# Mutations in an antibody Fv modelled against phosphoribosyl-AMP cyclohydrolase

The target is phosphoribosyl-AMP cyclohydrolase from Pyrobaculum calidifontis.

Target (residues unprefixed): MDAVPLATPEEAWRIAKSLNYRHIGGTVVAVVQDVETGEVLMVGHMDPVAVVLTLTTGLAHYYSTSRKRIWLKGETSGHYQIVKEFRTDCDGDAVVLKVVQIGAACHTGARSCFSSPASFKIRLNRDA

Starting Fv (heavy chain H: and light chain L:, each numbered sequentially): VH: EVTLKESGPALVKPTQTLTLTCTFSGFSLSTKYIEGGWIRQPPGKALEWLANILIGDVKFYNPSLKNRLTISKDTSKNQVVLTMTNMDPVDTATYYCARLLNFRDYVWGQGTMVTVSS VL: DIQMTQSPSSLSASVGDRVTITCLASEDIFKYLAWYQQKPGKAPKLLIYAADNLASGVPSRFSGSGSGTDYTLTISSLQPEDFATYYCQQYVFLLWTFGGGTKVEIK

This is the structural model for those sequences.
Amino acid sequence: MDAVPLATPEEAWRIAKSLNYRHIGGTVVAVVQDVETGEVLMVGHMDPVAVVLTLTTGLAHYYSTSRKRIWLKGETSGHYQIVKEFRTDCDGDAVVLKVVQIGAACHTGARSCFSSPASFKIRLNRDA
Amino acid sequence: EVTLKESGPALVKPTQTLTLTCTFSGFSLSTKYIEGGWIRQPPGKALEWLANILIGDVKFYNPSLKNRLTISKDTSKNQVVLTMTNMDPVDTATYYCARLLNFRDYVWGQGTMVTVSS
Amino acid sequence: DIQMTQSPSSLSASVGDRVTITCLASEDIFKYLAWYQQKPGKAPKLLIYAADNLASGVPSRFSGSGSGTDYTLTISSLQPEDFATYYCQQYVFLLWTFGGGTKVEIK
């Protein structure tokens, strides 16, 4: 496991305080991408402490809006997300995490939550 | 069920280095959950946090004690180890290890009393 | 460094009383506050996490509230087994601090 901190505790706190936690549960939205392929793996929520833990450990932490608590991605399954890049959006209410995904990102066992058996894919056929 | 047990010397002389070991038991998923911390409590006084070690070997120390503390883990032995240098009688306390992962599974050891005197 | 000011340092109350203990943080801790009960010779026991979530197995007479810098533990009807010292703890920013403790004596 090659996780390294992305920020010092002081920098991580400054970044976390700068974000706009306007979404459910006092969170920002996190879009999670495979760092190598660019595939979107999942969408999660992060409160200020999840942001600080993610930046200081290099491992993705999320806030469960349904259970109202922080969780370390992979804490039960071993399917950790090693964060290589953390980028904020223009108004600070969403972030992109570029990660090395260990195993499956989705609880269904799929690599991506957007390629699980229950997901739909509808594509515009421009190249026909 | 997870239990934690502290081990180490009950008596340490001033200036010596204290080494405390926390052993995790009942832990079928130990490599994924080896995260631990140390807290101490001088007799009759408040709890004081010392150090944490998280998954990925990320370490945090109480700033007032940072230069005296080293925390490490040995996943093959299910252990977290604390080393504290230059012990002084004011460091006499009960030392607890704890697992504080994700703020859901708070487990503390029973504590070990360490007395620092000549 | 976030300082926690816990009050009162001690109190005496009768069985059945409502008891309130407060903690003030030196800055916003975003409800990352835990309450512990500690009986003599024993390790602390978690009562409340995330300011207002009751830990598993903890009686419903215990409740937590607050946000920002101001937090409260309430025991709605004090029982003989609630004689203990209570601590708050902030757990934001990887630098954890405890309040000074509140000793509750039942009489």

All structures and mutation effects are inferred from computational predictions rather than measured.

## Trial 1

When L:Y49W is put into the binder, predicted affinity holds. This framework position has no stable target contact as tyrosine, and the larger tryptophan only grazes K68. The starting design remains the reference.

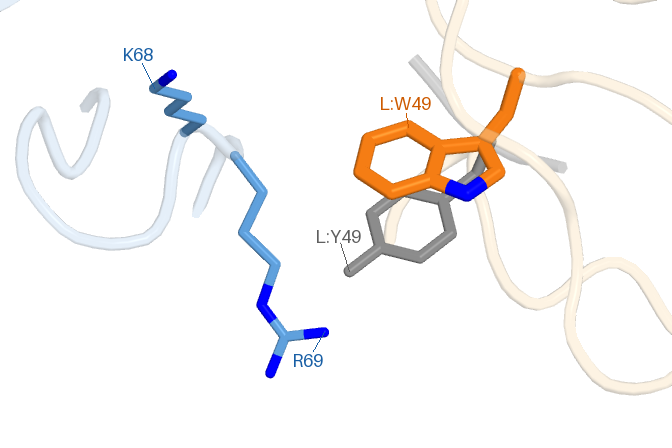
L:Y49W near K68 and R69, with the old side chain gray, the new one orange and target residues blue. The close-ups each come from a single predicted structure, whose polar contacts are dashed; the text follows the consensus of the predictions, so the two can differ.

## Trial 2

Incorporating H:V58G/H:R104Y is predicted to reduce affinity. In the reference, H:V58 in CDR-H2 rests against T57, and H:R104 in CDR-H3 forms a salt bridge with E75. The mutations remove a side chain and a charge, but the variant cannot be placed reliably, so the cause is unresolved.

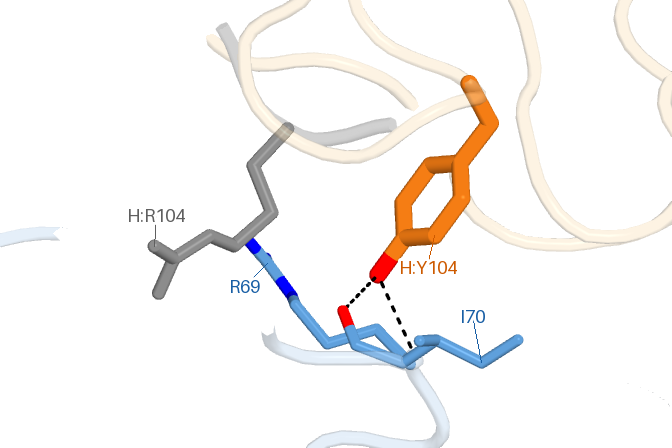
H:R104Y with R69 and I70, the old binder superposed on the new pose.

## Trial 3

Checked in silico, H:Y33R/L:L94Y looks like a downgrade. Beforehand, H:Y33 in CDR-H1 touches E75, and L:L94 in CDR-L3 lies against L53 and T56. The new pose is too uncertain to interpret.

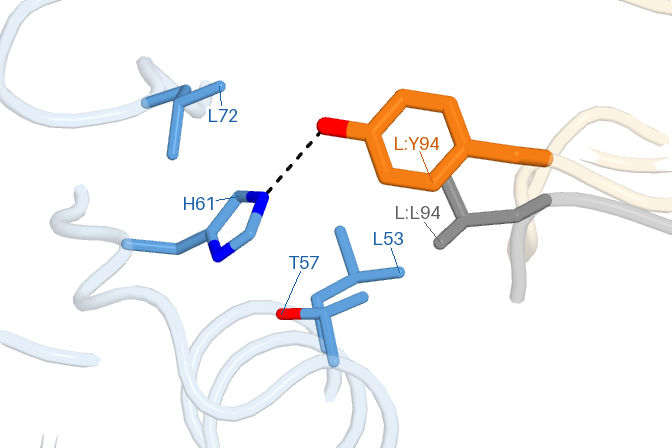
L:L94Y with L53, T57, H61 and L72, the old binder superposed on the new pose.

## Trial 4

Consider H:R104K/L:F30W: relative to the reference, modelled affinity is lowered. Lysine keeps the charge that pairs with E75, while tryptophan enlarges the CDR-L1 ring that meets W13 and P48. No dependable pose emerges to show whether either is accommodated.

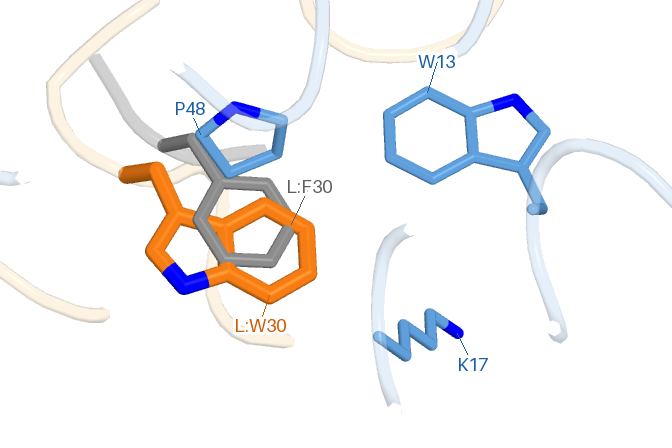
L:F30W with W13, K17 and P48.

## Trial 5

With H:I55V/L:F93V in the binder, predicted affinity falls. Both mutations shrink hydrophobic side chains: H:I55 in CDR-H2 contacts M1, L59, L72 and Y80, and L:F93 in CDR-L3 contacts W13 and V52. The variant's placement is doubtful, leaving the decline unexplained.

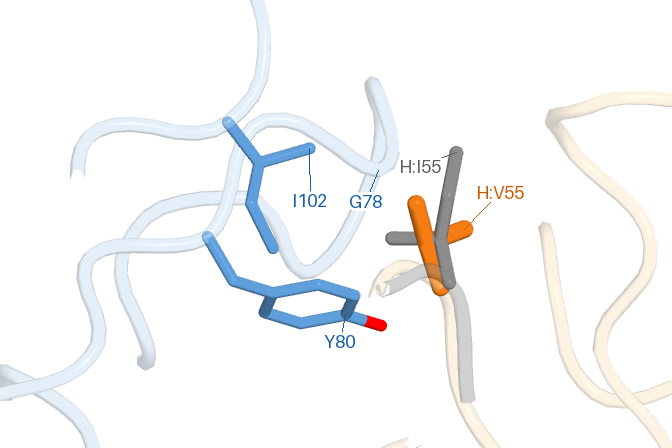
H:I55V with G78, Y80 and I102, the old binder superposed on the new pose.

## Trial 6

Incorporating H:Y33N/L:Y32M is expected to reduce affinity. H:Y33 touches E75, while L:Y32 in CDR-L1 hydrogen-bonds to D47 and sits against V49 and I70. Methionine lacks the hydroxyl for such a bond, a possible cost, but the pose is unreliable and neither mutation is isolated.

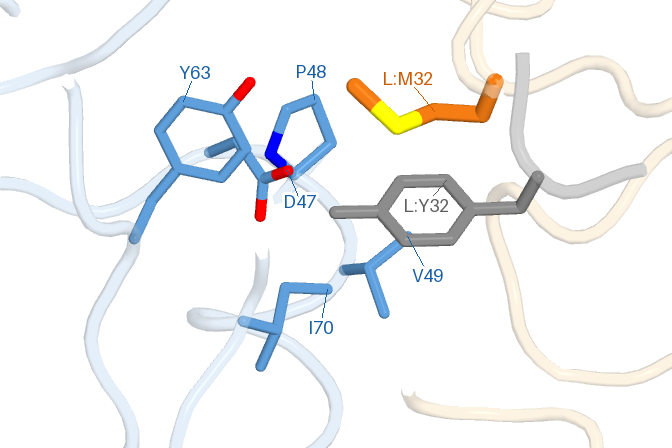
L:Y32M with D47, P48, V49, Y63 and I70.

## Trial 7

Checked in silico, H:Y33V/H:G56W/H:R104W looks neutral. In a shifted pose, H:W56 covers M1, L59 and Y80, where glycine only brushes M1 and A3. H:V33 trades E75 for L53, and H:W104 gives up the E75 salt bridge. These gains and losses may cancel, and the reference stands.

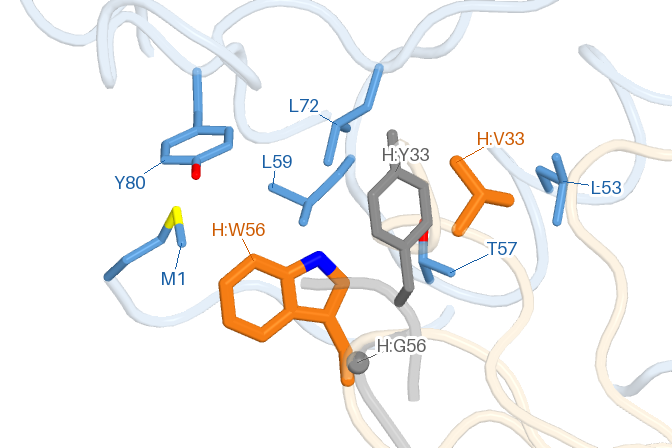
H:G56W/H:Y33V with M1, L53, L59 and Y80, the old binder superposed on the new pose.

## Trial 8

Consider H:Y33R/L:F93I: predicted affinity is raised far above the reference. H:R33 turns a simple contact with the acidic E75 into a salt bridge and also reaches L72. L:I93 keeps W13 but releases V52, and L:I2 joins in against W13.

Charge pairing plausibly helps, but H:Y33R also appears in the trial 3 downgrade, so the credit belongs to the pair. Both mutations enter the reference.

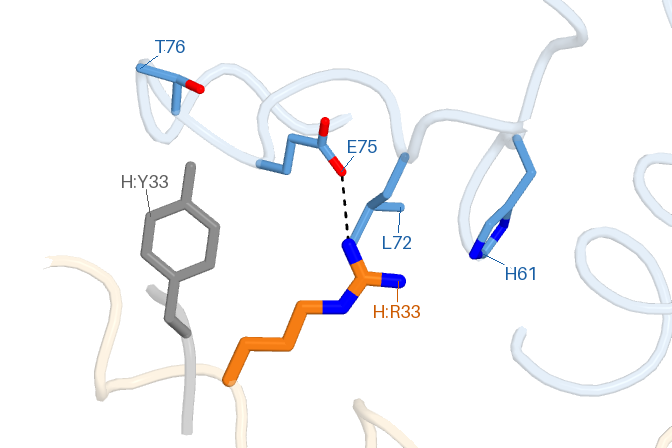
H:Y33R with H61, L72, E75 and T76.

## Trial 9

When H:L54I/L:I93Y/L:L94Y is introduced, computed affinity falls. The tyrosines add hydrogen bonds unavailable to their aliphatic predecessors, L:Y93 to W13 and L:Y94 to H61, and position H:54 goes from skimming L53 to contacting L59 and L72. However, the pose moves and H:R33 loses L72 and its E75 salt bridge, which may outweigh the additions.

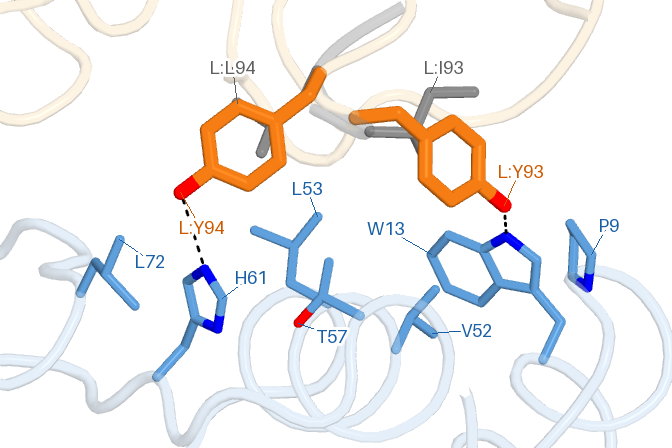
L:I93Y/L:L94Y with W13, V52, L53, T57 and H61, the old binder superposed on the new pose.

## Trial 10

Incorporating H:I55V/L:L94P is predicted to boost affinity. H:V55 retains the hydrophobic L59 and L72 and adds T57. L:P94 gives up leucine's contact with L53 and only grazes V52 and T56, while neighbouring L:I93 gains V52. Proline may help by restraining CDR-L3, although it is not tested alone. Both mutations are carried forward.

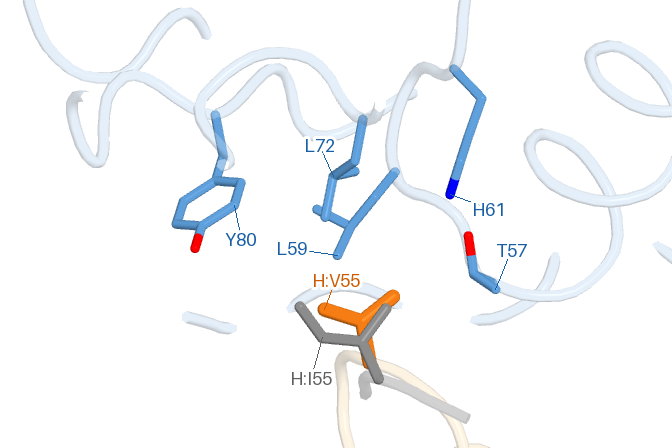
H:I55V with T57, L59, H61, L72 and Y80.

## Trial 11

Checked in silico, H:L54I/H:G56L looks like a large downgrade. These CDR-H2 positions, previously almost free of the target, now engage it: H:I54 meets T57, and H:L56 meets A3 and I82. Between them, H:V55 exchanges L59 and L72 for Y80, suggesting that the new contacts come at the expense of a better fit.

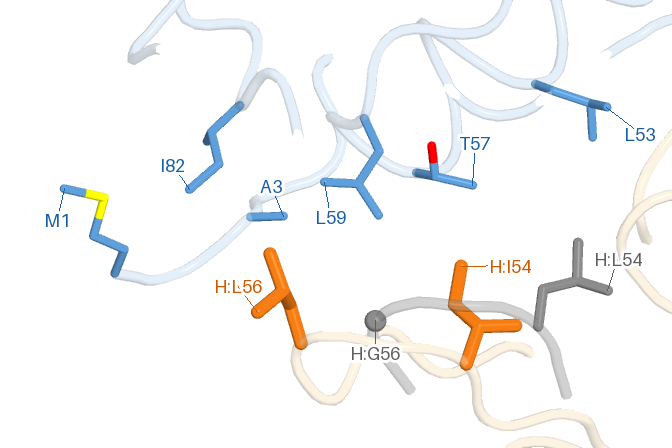
H:L54I/H:G56L with M1, A3, L53, T57, L59 and I82.

## Trial 12

Consider L:N53K: relative to the reference, predicted affinity is lowered. The CDR-L2 asparagine makes no lasting contact, whereas lysine just reaches K68. Repulsion between these positive charges is possible, though the contact is marginal. Elsewhere, L:I93 loses V52 and H:R104 gains a salt bridge with E75.

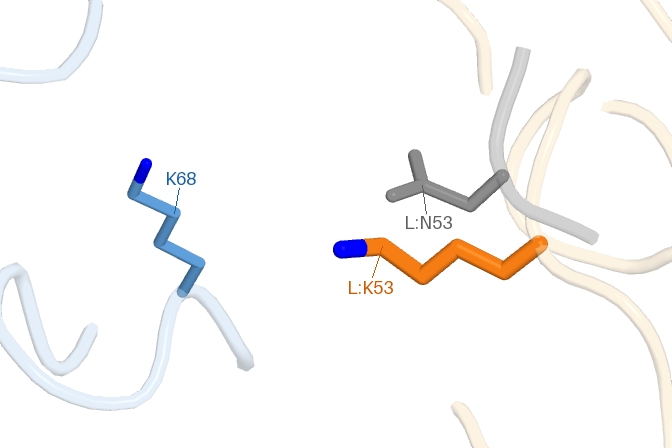
L:N53K with K68.

## Trial 13

When L:V92I/L:L95W is put into CDR-L3, modelled affinity falls. L:I92 keeps valine's partners, W13 and V49, and L:W95 adds E10 to the existing P9 contact. Packing is lost between L:I2 and W13, L:Y32 and D47, and L:I93 and V52, so the extra bulk may unsettle nearby residues.

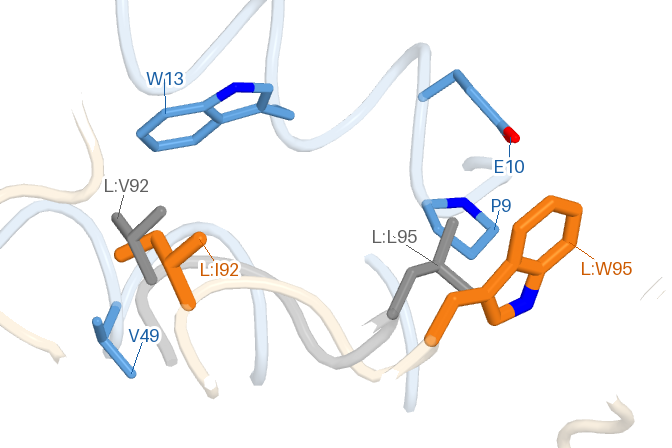
L:V92I/L:L95W with P9, E10, W13 and V49.

## Trial 14

Incorporating H:V58S/H:R104D/L:F30M is expected to boost affinity. H:R104 holds a positive charge beside R69, and aspartate replaces that likely repulsion with a salt bridge. The flexible L:M30 keeps W13 and P48 while adding K17 and Y21, and H:S58 stays against T57. The pose shifts, with H:V55 trading L59 for E75. All three mutations join the reference, their separate contributions unknown.

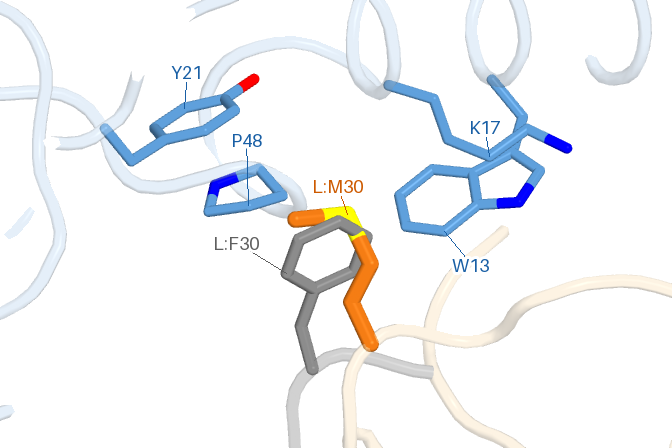
L:F30M with W13, K17, Y21 and P48.

## Trial 15

Checked in silico, H:V55R appears to make little difference. Valine touches L72 and E75, whereas arginine leaves L72, forms a salt bridge with E75 and approaches the like-charged R69. Attraction may be offset by repulsion and lost packing, and the reference keeps valine.

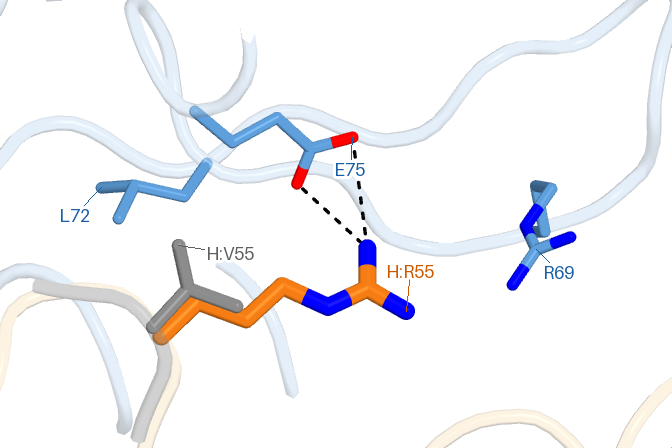
H:V55R with R69, L72 and E75.

## Trial 16

Consider H:F60L/H:D104E: computed affinity is lowered relative to the reference. Glutamate preserves the R69 salt bridge, but leucine loses the contacts that the H:F60 ring in CDR-H2 makes with T56 and T57. L:I93 also leaves W13 and V52. Lost packing is a plausible cause, although the longer acid may contribute.

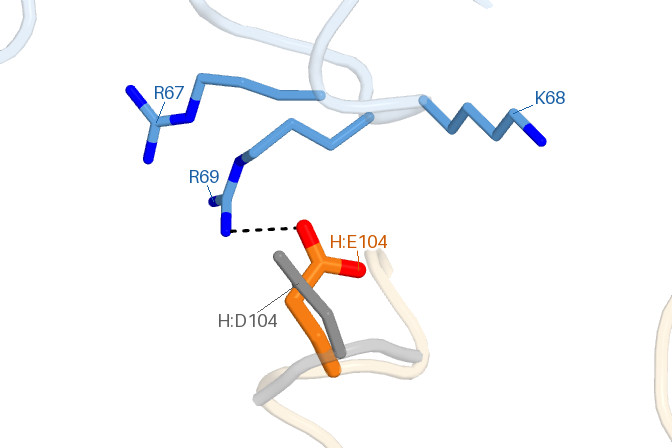
H:D104E with R67, K68 and R69.

## Trial 17

With H:G36A in the binder, predicted affinity rises slightly. Neither residue at this CDR-H1 position makes a consistent target contact, but H:L101 in CDR-H3 now meets L53. The added methyl group may act indirectly, through packing within the antibody. The mutation is kept.

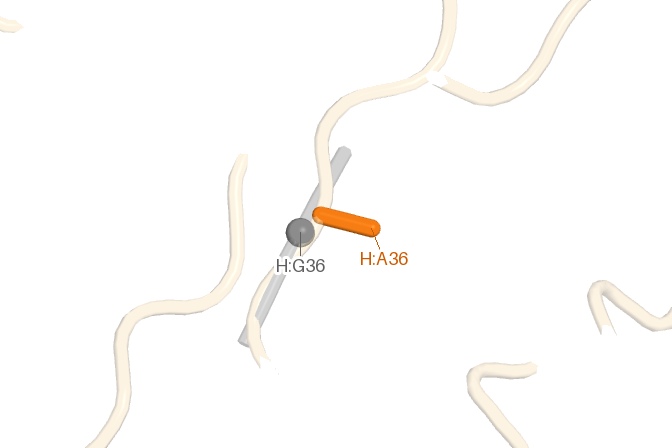
H:G36A, with no target residue near enough to be drawn.

## Final design and target preferences

The best design carries H:Y33R/H:G36A/H:I55V/H:V58S/H:R104D and L:F30M/L:F93I/L:L94P. Its interface is modelled with confidence, and its predicted affinity is far above that of the starting Fv.

Final Fv: VH: EVTLKESGPALVKPTQTLTLTCTFSGFSLSTKRIEAGWIRQPPGKALEWLANILVGDSKFYNPSLKNRLTISKDTSKNQVVLTMTNMDPVDTATYYCARLLNFDDYVWGQGTMVTVSS VL: DIQMTQSPSSLSASVGDRVTITCLASEDIMKYLAWYQQKPGKAPKLLIYAADNLASGVPSRFSGSGSGTDYTLTISSLQPEDFATYYCQQYVIPLWTFGGGTKVEIK

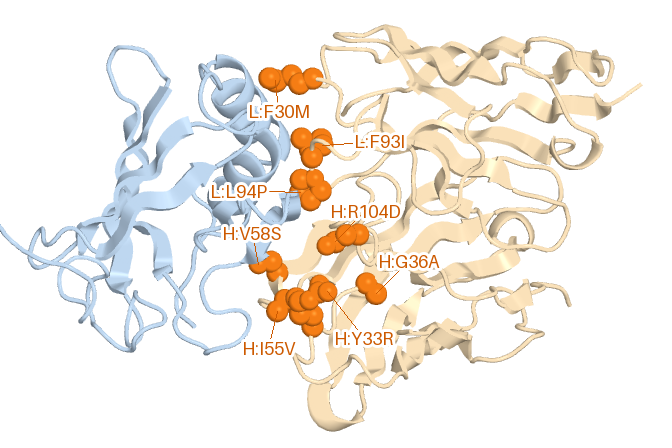
The final complex, with the target pale blue, the binder pale orange and side chains that differ from the start as orange spheres.

On the light chain, the predictions favor moderately sized hydrophobic side chains around W13: L:M30, L:V92 and L:I93, with L:P94 against L53 and L:L95 against P9. Polar contacts flank this patch, with the acidic L:E27 pairing with K17 and L:Y32 hydrogen-bonding to D47.

On the heavy chain, they favor acids facing R69, supplied by H:D104 and H:D105, beside a hydrogen bond from H:N102 to the I70 backbone. Compact H:V55 meets L72, aromatic H:F60 covers T56 and T57, and H:L101 rests on L53. H:R33 arrives with a large predicted gain, but ends near R69 without its E75 salt bridge, so its final value is uncertain.

The predictions disfavor the combinations that enlarge L:92 to L:95, replace the rings of L:Y32 or H:F60, or pair H:I54 with H:L56, as well as a lysine near K68. Most of this evidence comes from grouped mutations, and it suggests that new contacts are no guarantee of improvement when they displace existing ones.